# Greasy Helix, Acidic Pocket: Fitting a Nanobody to a Response Regulator

The target is a response regulator from *Parasphingorhabdus* sp., one of a family of bacterial signalling proteins switched by phosphorylation of an aspartate. The binder is a nanobody of 120 residues. Its site poses a mixed chemical problem: a greasy helical surface lies beside a pocket crowded with acidic side chains, so one small interface has to satisfy both oil and charge.

Every structure and every outcome here is a computed prediction; nothing has been measured in a laboratory.

Target sequence: MARILIADDDALIGEVVSHILKERGHEVVVADDGAEALEMILLDRPDIIILDNLMPGLKGIEVFTRLQNRTTTATIPVIMLTAQTGRNHMVEAYDAGVTDYMTKPFEPACLADRISDIVDRKCRKLQSSEEPV

Starting nanobody sequence: QVQLVETGGGLVQAGGSLRLSCAASGNVENIVIYGWFRQAPGKQRELVAAIFSGGTTIYADSVKGRFTISRDNTKGSVYLQMNSLKPEDTAVYYCAASQVTDDGPDVEYWGRGTQVTVSS

In silico complex, binder last:
Amino acid sequence: MARILIADDDALIGEVVSHILKERGHEVVVADDGAEALEMILLDRPDIIILDNLMPGLKGIEVFTRLQNRTTTATIPVIMLTAQTGRNHMVEAYDAGVTDYMTKPFEPACLADRISDIVDRKCRKLQSSEEPV
Amino acid sequence: QVQLVETGGGLVQAGGSLRLSCAASGNVENIVIYGWFRQAPGKQRELVAAIFSGGTTIYADSVKGRFTISRDNTKGSVYLQMNSLKPEDTAVYYCAASQVTDDGPDVEYWGRGTQVTVSS
């Protein structure tokens, strides 16, 4: 249904989240760090990005900022999936343009439902903008 | 610091059963997922099963209905019950855990692995 990129340096998280999303019919690729994520996104644009913030080296918010600086990637929906629970982190992410913010620990079904909601919203927007009114 | 030690591997005939155990010790707070992975010679490591802190379990398609992951919070142990074993289940099985922290990257831990060999 959607092509999803997951950027998380935790291999267990990456594999488990990938499994959940593949069961829902999505294609999934996993990047082990922020630099790899950027390279993969620029080479083959995903429909949705799931991004951990606290990665070694290039942090998720830095990846997001670089994507926002390019017209070809600035509109890709981004979900932050992170251990950071402070309200100020969440507000800053949404103010920067992040589509959704989820904390670890998370419920597998909740993540999958959030992805489905994003896909449904994209379908409705395309249908609305094409209607003659 | 978390240490994971696998036990229970060995040689078993096709159709048999084994139960793998993973003992988790050290600072085991905020572990969000425990998982079992396996790696056969010449193949990439693959997910077998995982259990979330809330009790939700997932399984690879190749093991659904045959393997069961479980957790004993009292003992700090994670188990993999493997039934109806097939020769293609032969691999080194690894226990893994993901621990979240408020101010740093998630920390993943891996055991040293235990060999499971299924003979025809």
């Amino acid at each position: 249904m959607a092509r999803i990129l997951i950027a998380d340096d935790d291999a267990l998280i990456g594999e488990v989240v990938s499994h959940i999303l593949k069961e829902r019919g999505h294609e999934v690729v996993v990047a082990d760090d922020g630099a790899e994520a950027l390279e993969m996104i620029l080479l083959d644009r995903p429909d949705i990005i799931i991004l951990d913030n606290l990665m070694p080296g290039l942090k998720g918010i830095e990846v997001f900022t670089r994507l926002q600086n390019r017209t070809t990637t600035a509109t890709i929906p981004v979900i932050m999936l992170t251990a950071q629970t402070g309200r100020n982190h969440m507000v800053e992410a949404y103010d920067a343009g992040v589509t959704d913010y989820m904390t670890k620990p998370f419920e597998p079904a909740c993540l999958a439902d959030r992805i489905s909601d994003i896909v449904d919203r994209k379908c409705r927007k395309l249908q609305s903008s094409e209607e003659p009114v | 610091q978390v240490q994971l030690v696998e036990t229970g591997g060995g040689l078993v005939q096709a159709g048999g059963s084994l139960r793998l155990s993973c003992a988790a010790s050290g600072n085991v707070e905020n572990i969000v997922i425990y998982g079992w992975f396996r790696q056969a010679p010449g193949k990439q490591r693959e997910l077998v099963a995982a259990i979330f802190s809330g009790g939700t379990t997932i399984y690879a398609d190749s093991v659904k209905g045959r393997f069961t992951i479980s957790r004993d919070n009292t003992k700090g142990s994670v188990y993999l019950q493997m039934n109806s074993l097939k020769p293609e289940d032969t691999a080194v099985y690894y226990c893994a855990a993901s621990q979240v922290t408020d101010d740093g990257p998630d920390v993943e831990y891996w055991g040293r692995g235990t060999q499971v060999t299924v003979s025809s």

Numbering runs sequentially along each chain, so the nanobody numbers follow no antibody scheme.

On the target, Leu12, Ile13, Val16 and Ile20 form the greasy helical part, with Glu15, His19 and Glu23 among them. Asp8, Asp9, Asp10 and Asp52 make the acidic part, with Lys104 as a positive neighbor. In the starting model, the nanobody's CDR1, CDR2 and framework cover mostly the helix, while CDR3 reaches the acids.

Each round tests one or two mutations on the reference, the best design so far. A change predicted to improve binding joins the reference; any other is dropped.

## S98T

Ser98 sits in CDR3, where it hydrogen-bonds to the target's Asp10 and packs against Leu12 and Ile13. Threonine keeps the hydroxyl and adds a methyl group.

The mutation comes out ahead in the prediction and joins the reference. Thr98 keeps the hydrogen bond and now packs on Asp10 and Ile13, though no longer on Leu12. The extra methyl probably helps by filling space without giving up polarity.

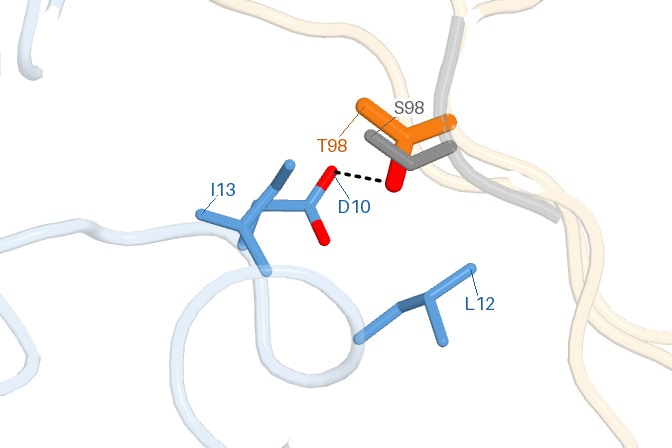
Close-up of S98T, with the old side chain in gray, the new one in orange and target residues Asp10, Leu12 and Ile13 in blue. Here and below, any dashes link polar atoms that lie close in one sampled model; only those that persist from model to model count as bonds in the text.

## V32I

Val32, in CDR1, packs on the target's Pro105. Isoleucine is one carbon longer and just as nonpolar.

This mutation is predicted to be beneficial, and it too is carried forward. Ile32 holds on to Pro105 and adds a contact with Lys104, while neighboring Ile33 loses its contact with Ile13. A little more nonpolar surface is the likely advantage.

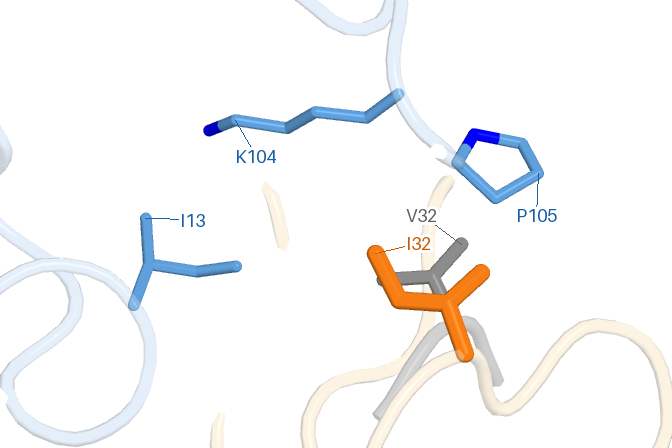
Close-up of V32I beside target residues Ile13, Lys104 and Pro105.

## V100W

Val100, in CDR3, packs on the target's Ala83. Tryptophan replaces a compact side chain with the largest one available.

The mutation is predicted to impair binding severely, so the reference stands. Trp100 trades Ala83 for Gln84 and Lys104. Nearby, the nanobody's Phe52 loses the target's Phe106, and its Asp106 is no longer close to Asp8 and Asp10. The sheer size of tryptophan may be what disturbs these neighbors.

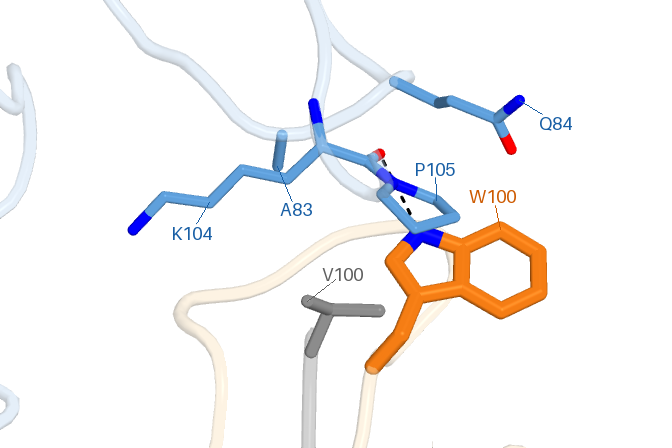
Close-up of V100W beside target residues Ala83, Gln84, Lys104 and Pro105.

## D102E

Asp102, in CDR3, only grazes the target's Ala83, Gln84 and Thr85. Glutamate has the same charge on a longer side chain.

The prediction calls this mutation neutral, and the reference is unchanged. Glu102 does gain a hydrogen bond to Thr85. Why that brings no predicted benefit is not clear from the contacts.

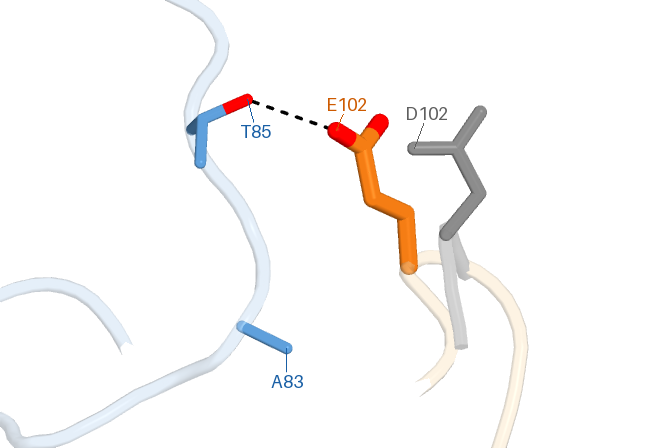
Close-up of D102E beside target residues Ala83 and Thr85.

## G104S

Gly104, also in CDR3, has no side chain and lies at the margin of contact with the target's Leu54. Serine adds a small polar group.

The mutation is predicted to be harmless but no better, and it is not kept. Ser104 touches Leu54 as lightly as glycine did, so there is little new chemistry to reward.

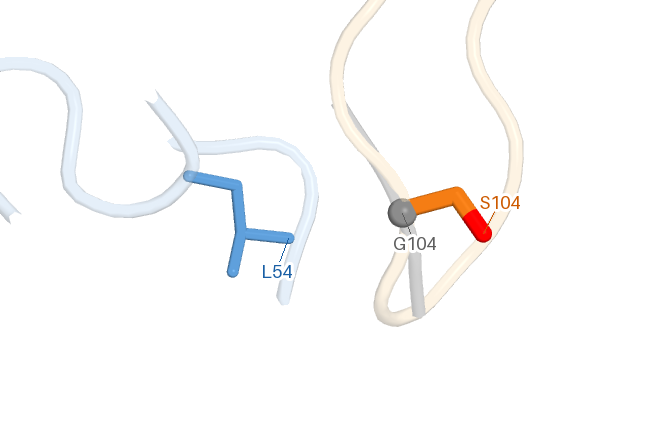
Close-up of G104S beside target residue Leu54.

## I58F

Ile58, in CDR2, packs on the target's His19. Phenylalanine is also greasy, but it is larger, flat and aromatic.

Binding is predicted to suffer badly, and the reference keeps Ile58. Phe58 actually touches more of the target, packing on His19, Ile20 and Glu23. Meanwhile the neighboring Tyr59 loses the hydrogen bond its backbone made to His19. The bulkier ring may cost more in fit than it gains in contact.

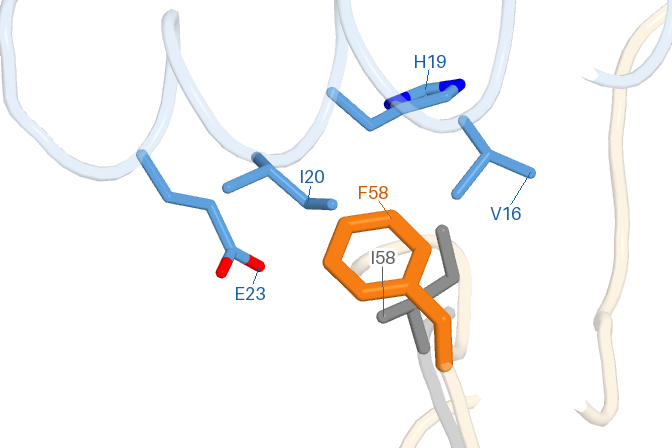
Close-up of I58F beside target residues Val16, His19, Ile20 and Glu23.

## Y59D + D106L

Two mutations arrive together. Tyr59, in CDR2, makes a backbone hydrogen bond to the target's His19. Asp106, in CDR3, forms a salt bridge with Lys104 but also sits close to the like charges of Asp8, Asp10 and Asp52.

The pair is predicted to be strongly deleterious, and neither change is kept. Asp59 scarcely meets His19, and its backbone hydrogen bond is gone. Leu106 packs on Ile13, Ala83 and Lys104, without the salt bridge. Leucine offers this charged pocket no polar group, a possible factor, but the two effects cannot be separated here.

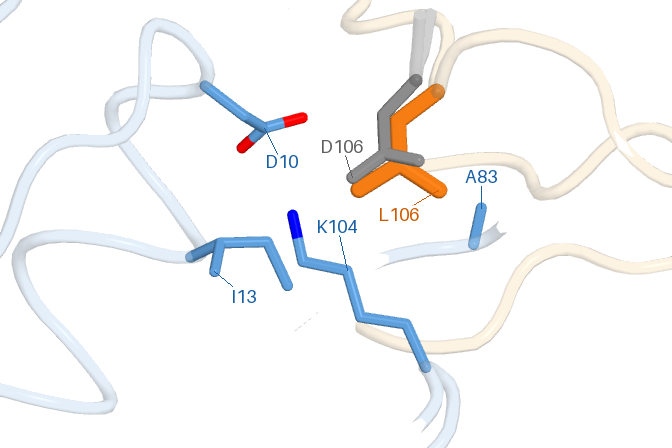
Close-up of D106L beside target residues Asp10, Ile13, Ala83 and Lys104.

## D106E

Asp106 is tested again, this time alone. Its salt bridge to the target's Lys104 and its crowding by Asp8, Asp10 and Asp52 are as before. Glutamate lengthens the side chain and keeps the negative charge.

The prediction sees no real difference, and aspartate stays. Glu106 retains the salt bridge and adds packing on Asp10, but it now lies close to Asp9 as well as the other three acids. With the same charge, it probably inherits the same compromise.

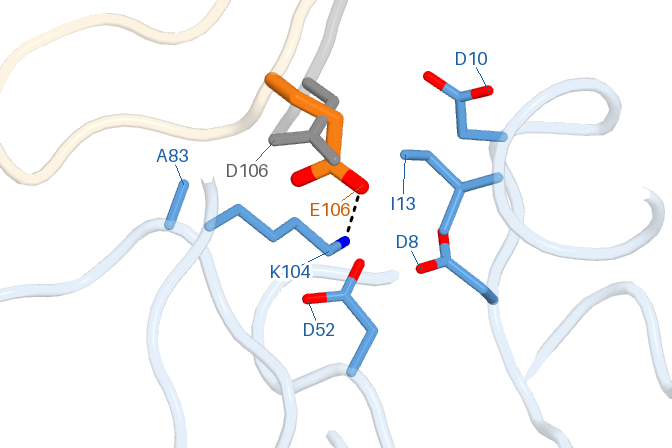
Close-up of D106E beside target residues Asp8, Asp10, Ile13, Asp52, Ala83 and Lys104.

## A97Q

Ala97, in CDR3, makes only marginal contact with the target's Leu12. Glutamine is longer and polar.

This mutation comes out far behind in the prediction, and Ala97 remains. Gln97 touches Leu12 no more than alanine did. Elsewhere there are even gains: Ile33 packs on Ile13, and the nanobody's Thr56 hydrogen-bonds to the target's Glu107. The contacts do not explain the heavy predicted loss.

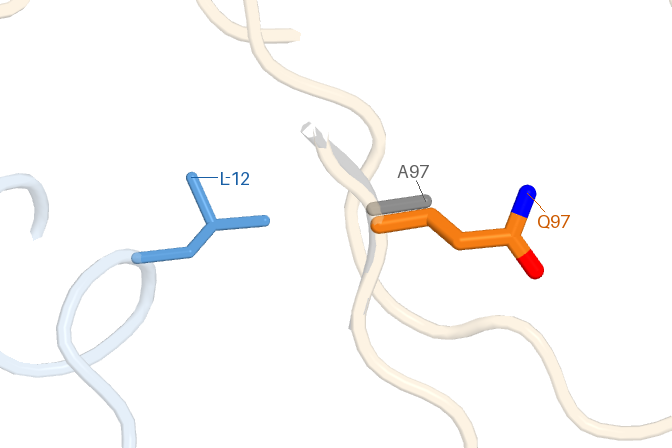
Close-up of A97Q beside target residue Leu12.

## T98V + D103M

This round changes two CDR3 positions. Thr98 hydrogen-bonds to the target's Asp10 and packs on Asp10 and Ile13, while Asp103 only brushes Leu54. Valine removes the hydroxyl at 98; methionine removes the charge at 103.

Together the mutations are predicted to be neutral, and the reference keeps both original residues. Val98 loses the hydrogen bond but packs on Leu12 as well as Asp10 and Ile13. Met103 still brushes Leu54. Added nonpolar contact may offset the lost hydrogen bond, although opposing effects from the two positions could also cancel.

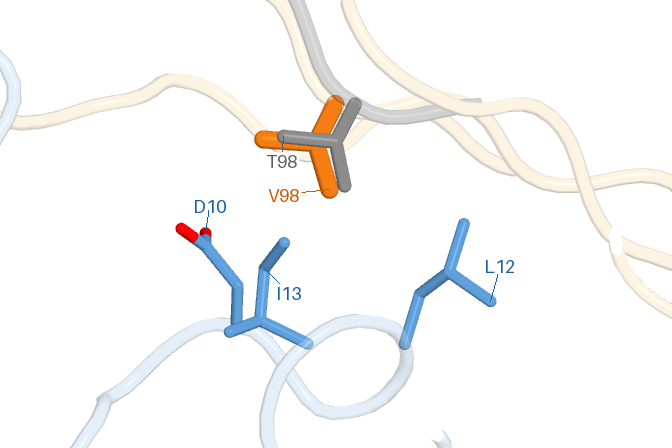
Close-up of T98V beside target residues Asp10, Leu12 and Ile13.

## I33F

Ile33, in CDR1, packs on Leu12 and Val16 in the greasy part of the target. Phenylalanine offers a larger, aromatic surface to the same area.

The mutation is predicted to be very harmful, so isoleucine stays. Phe33 packs on Leu12, Ile13 and Val16, and the nanobody's Leu47 gains contacts too, yet Phe52 loses the target's Phe106. Contact alone does not account for the result; the larger ring may simply fit poorly.

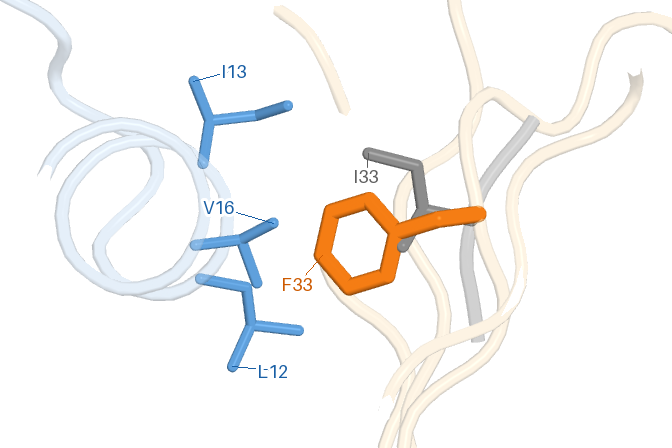
Close-up of I33F beside target residues Leu12, Ile13 and Val16.

## D106W

Asp106, with its salt bridge to the target's Lys104 and its acidic neighbors, now meets a large aromatic replacement, tested alone.

Tryptophan is predicted to impair binding by a wide margin, and the reference holds. Trp106 packs on Ile13 and the target's Phe106, but the salt bridge disappears and Ile32 loses Lys104. A bulky, mostly nonpolar side chain is probably a poor match for such a charged pocket.

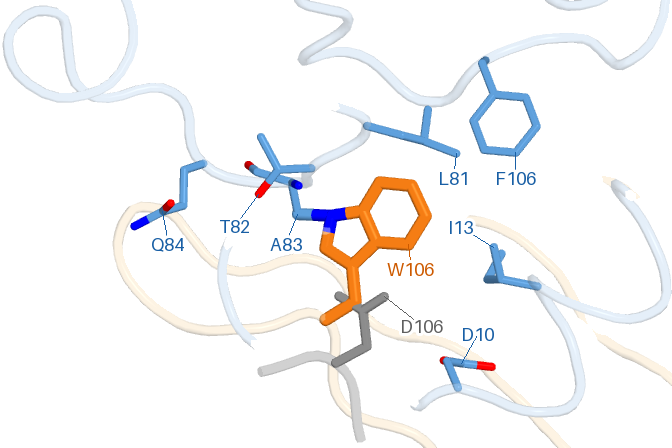
Close-up of D106W beside target residues Asp10, Ile13, Leu81, Thr82, Ala83, Gln84 and Phe106.

## P105K + D106Q

Two adjacent CDR3 residues change at once. The nanobody's Pro105 packs on the target's Leu54, and its Asp106 keeps the mixed surroundings already described. Lysine brings a positive charge at 105; glutamine makes 106 neutral but still polar.

The pair is predicted to improve binding, and both mutations join the reference. Gln106 hydrogen-bonds to Asp8 and Lys104 and packs on Asp10 and Lys104. Lys105 has only slight contact with Ala83. Removing negative charge beside the target's acids is a plausible reason, but the round cannot divide the credit.

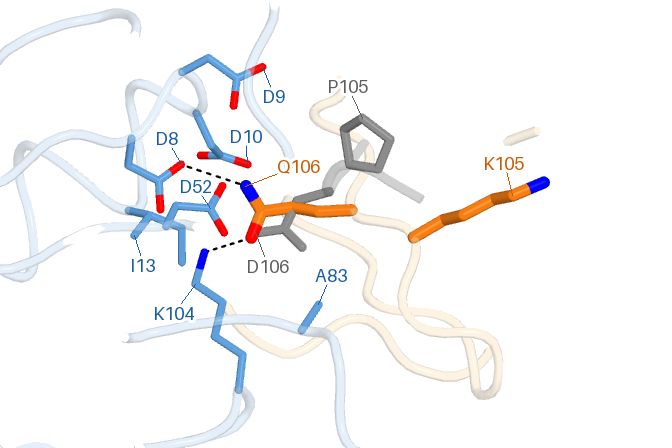
Close-up of P105K and D106Q beside target residues Asp8, Asp9, Asp10, Ile13, Asp52, Ala83 and Lys104.

## A96I + T98F

Both mutations enlarge CDR3 side chains. Ala96 lies at the edge of contact with the target's Leu12, and Thr98 has its hydrogen bond to Asp10 and its packing on Asp10 and Ile13.

The combination is predicted to be markedly deleterious, and neither change is kept. Ile96 packs on Leu12, and Phe98 on Asp10, Ile13 and Lys104, without the hydrogen bond. Gln106 swaps its hydrogen bond to Asp8 for others to Asp52 and the backbone of Ala83, while Tyr59 loses its backbone bond to His19. Too much added bulk is a reasonable suspicion, though not one that can be pinned on either residue.

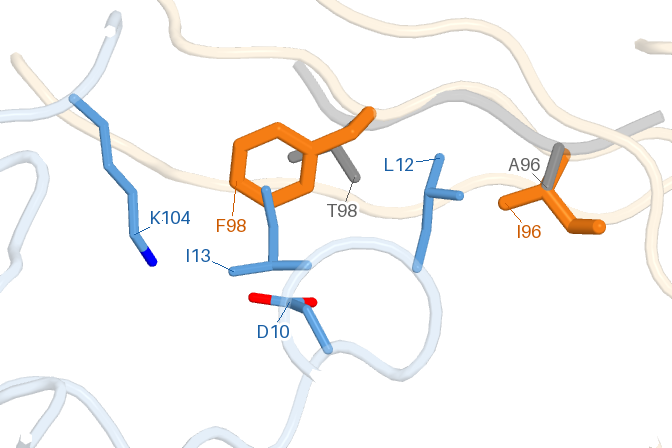
Close-up of A96I and T98F beside target residues Asp10, Leu12, Ile13 and Lys104.

## I58R + Y59D

CDR2 changes at two neighboring positions. Ile58 packs on the target's His19 and Ile20, and Tyr59 makes its backbone hydrogen bond to His19. Arginine brings a long, positive side chain; aspartate brings a negative one.

The pair comes out behind in the prediction, and the reference is unaltered. Arg58 still packs on His19 and Ile20 and gains a salt bridge with Glu23, while Asp59 keeps the backbone hydrogen bond. These contacts look favorable, so they do not explain the decline.

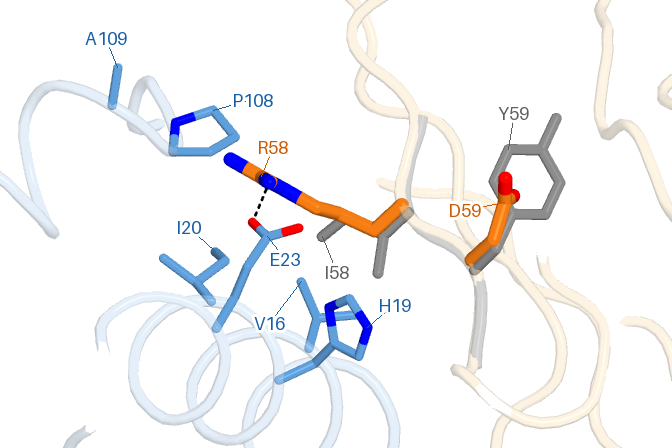
Close-up of I58R and Y59D beside target residues Val16, His19, Ile20, Glu23, Pro108 and Ala109.

## V100I

Val100 packs on the target's Ala83. Isoleucine is a modest enlargement, far smaller than the tryptophan tried earlier.

It is predicted to be neutral, and valine stays in the reference. Ile100 makes the same contact with Ala83, so the extra carbon seems to add nothing that matters.

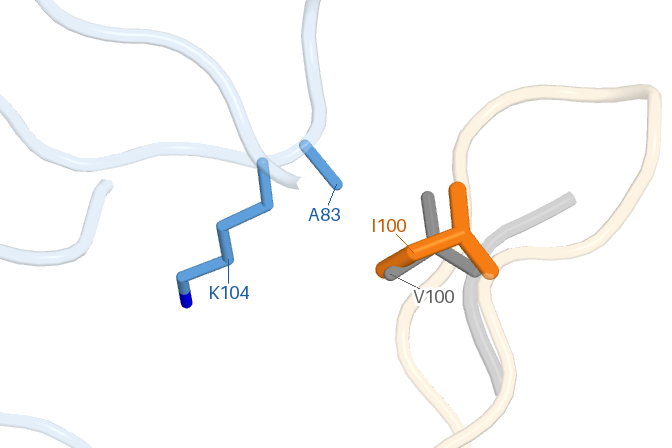
Close-up of V100I beside target residues Ala83 and Lys104.

## The final design

The best design carries four mutations: V32I, S98T, P105K and D106Q. Together they are predicted to bind far better than the starting nanobody.

Final nanobody sequence: QVQLVETGGGLVQAGGSLRLSCAASGNVENIIIYGWFRQAPGKQRELVAAIFSGGTTIYADSVKGRFTISRDNTKGSVYLQMNSLKPEDTAVYYCAATQVTDDGKQVEYWGRGTQVTVSS

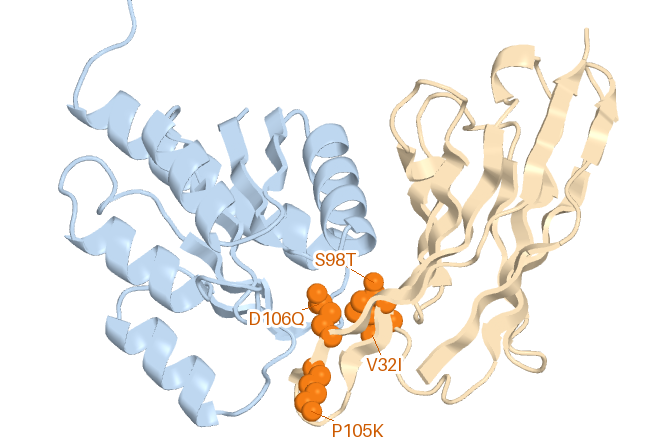
The whole final complex, with the target in pale blue, the nanobody in pale orange and the side chains that differ from the start as orange spheres.

## What this target wants from a binder

Against the greasy helix, the predictions favor compact, branched nonpolar side chains. Position 32 prefers isoleucine to valine, and positions 33 and 58 favor isoleucine over phenylalanine, even where the ring makes more contacts. Arginine at 58 was tried only alongside Y59D, so its own effect is unknown.

Position 98 favors a small side chain. Threonine is predicted to beat serine, but the neutral result with valine, paired with D103M, leaves the value of the hydrogen bond to Asp10 uncertain. Phenylalanine fared badly there, though only together with A96I. Position 100 accepts valine or isoleucine beside Ala83, but not tryptophan.

Facing the acids and Lys104, position 106 appears to want a modest polar side chain. Aspartate and glutamate are predicted to be equivalent, and glutamine did better in company with P105K. Tryptophan is strongly disfavored, and leucine failed only as part of a pair.

Glutamate at 102 and serine at 104 are tolerated without gain, whereas Ala97 is best left alone despite its slight contact with the target. Overall, the predictions advise keeping side chains compact along the helix, staying polar in the acidic pocket, and not taking extra contacts as proof of a better fit.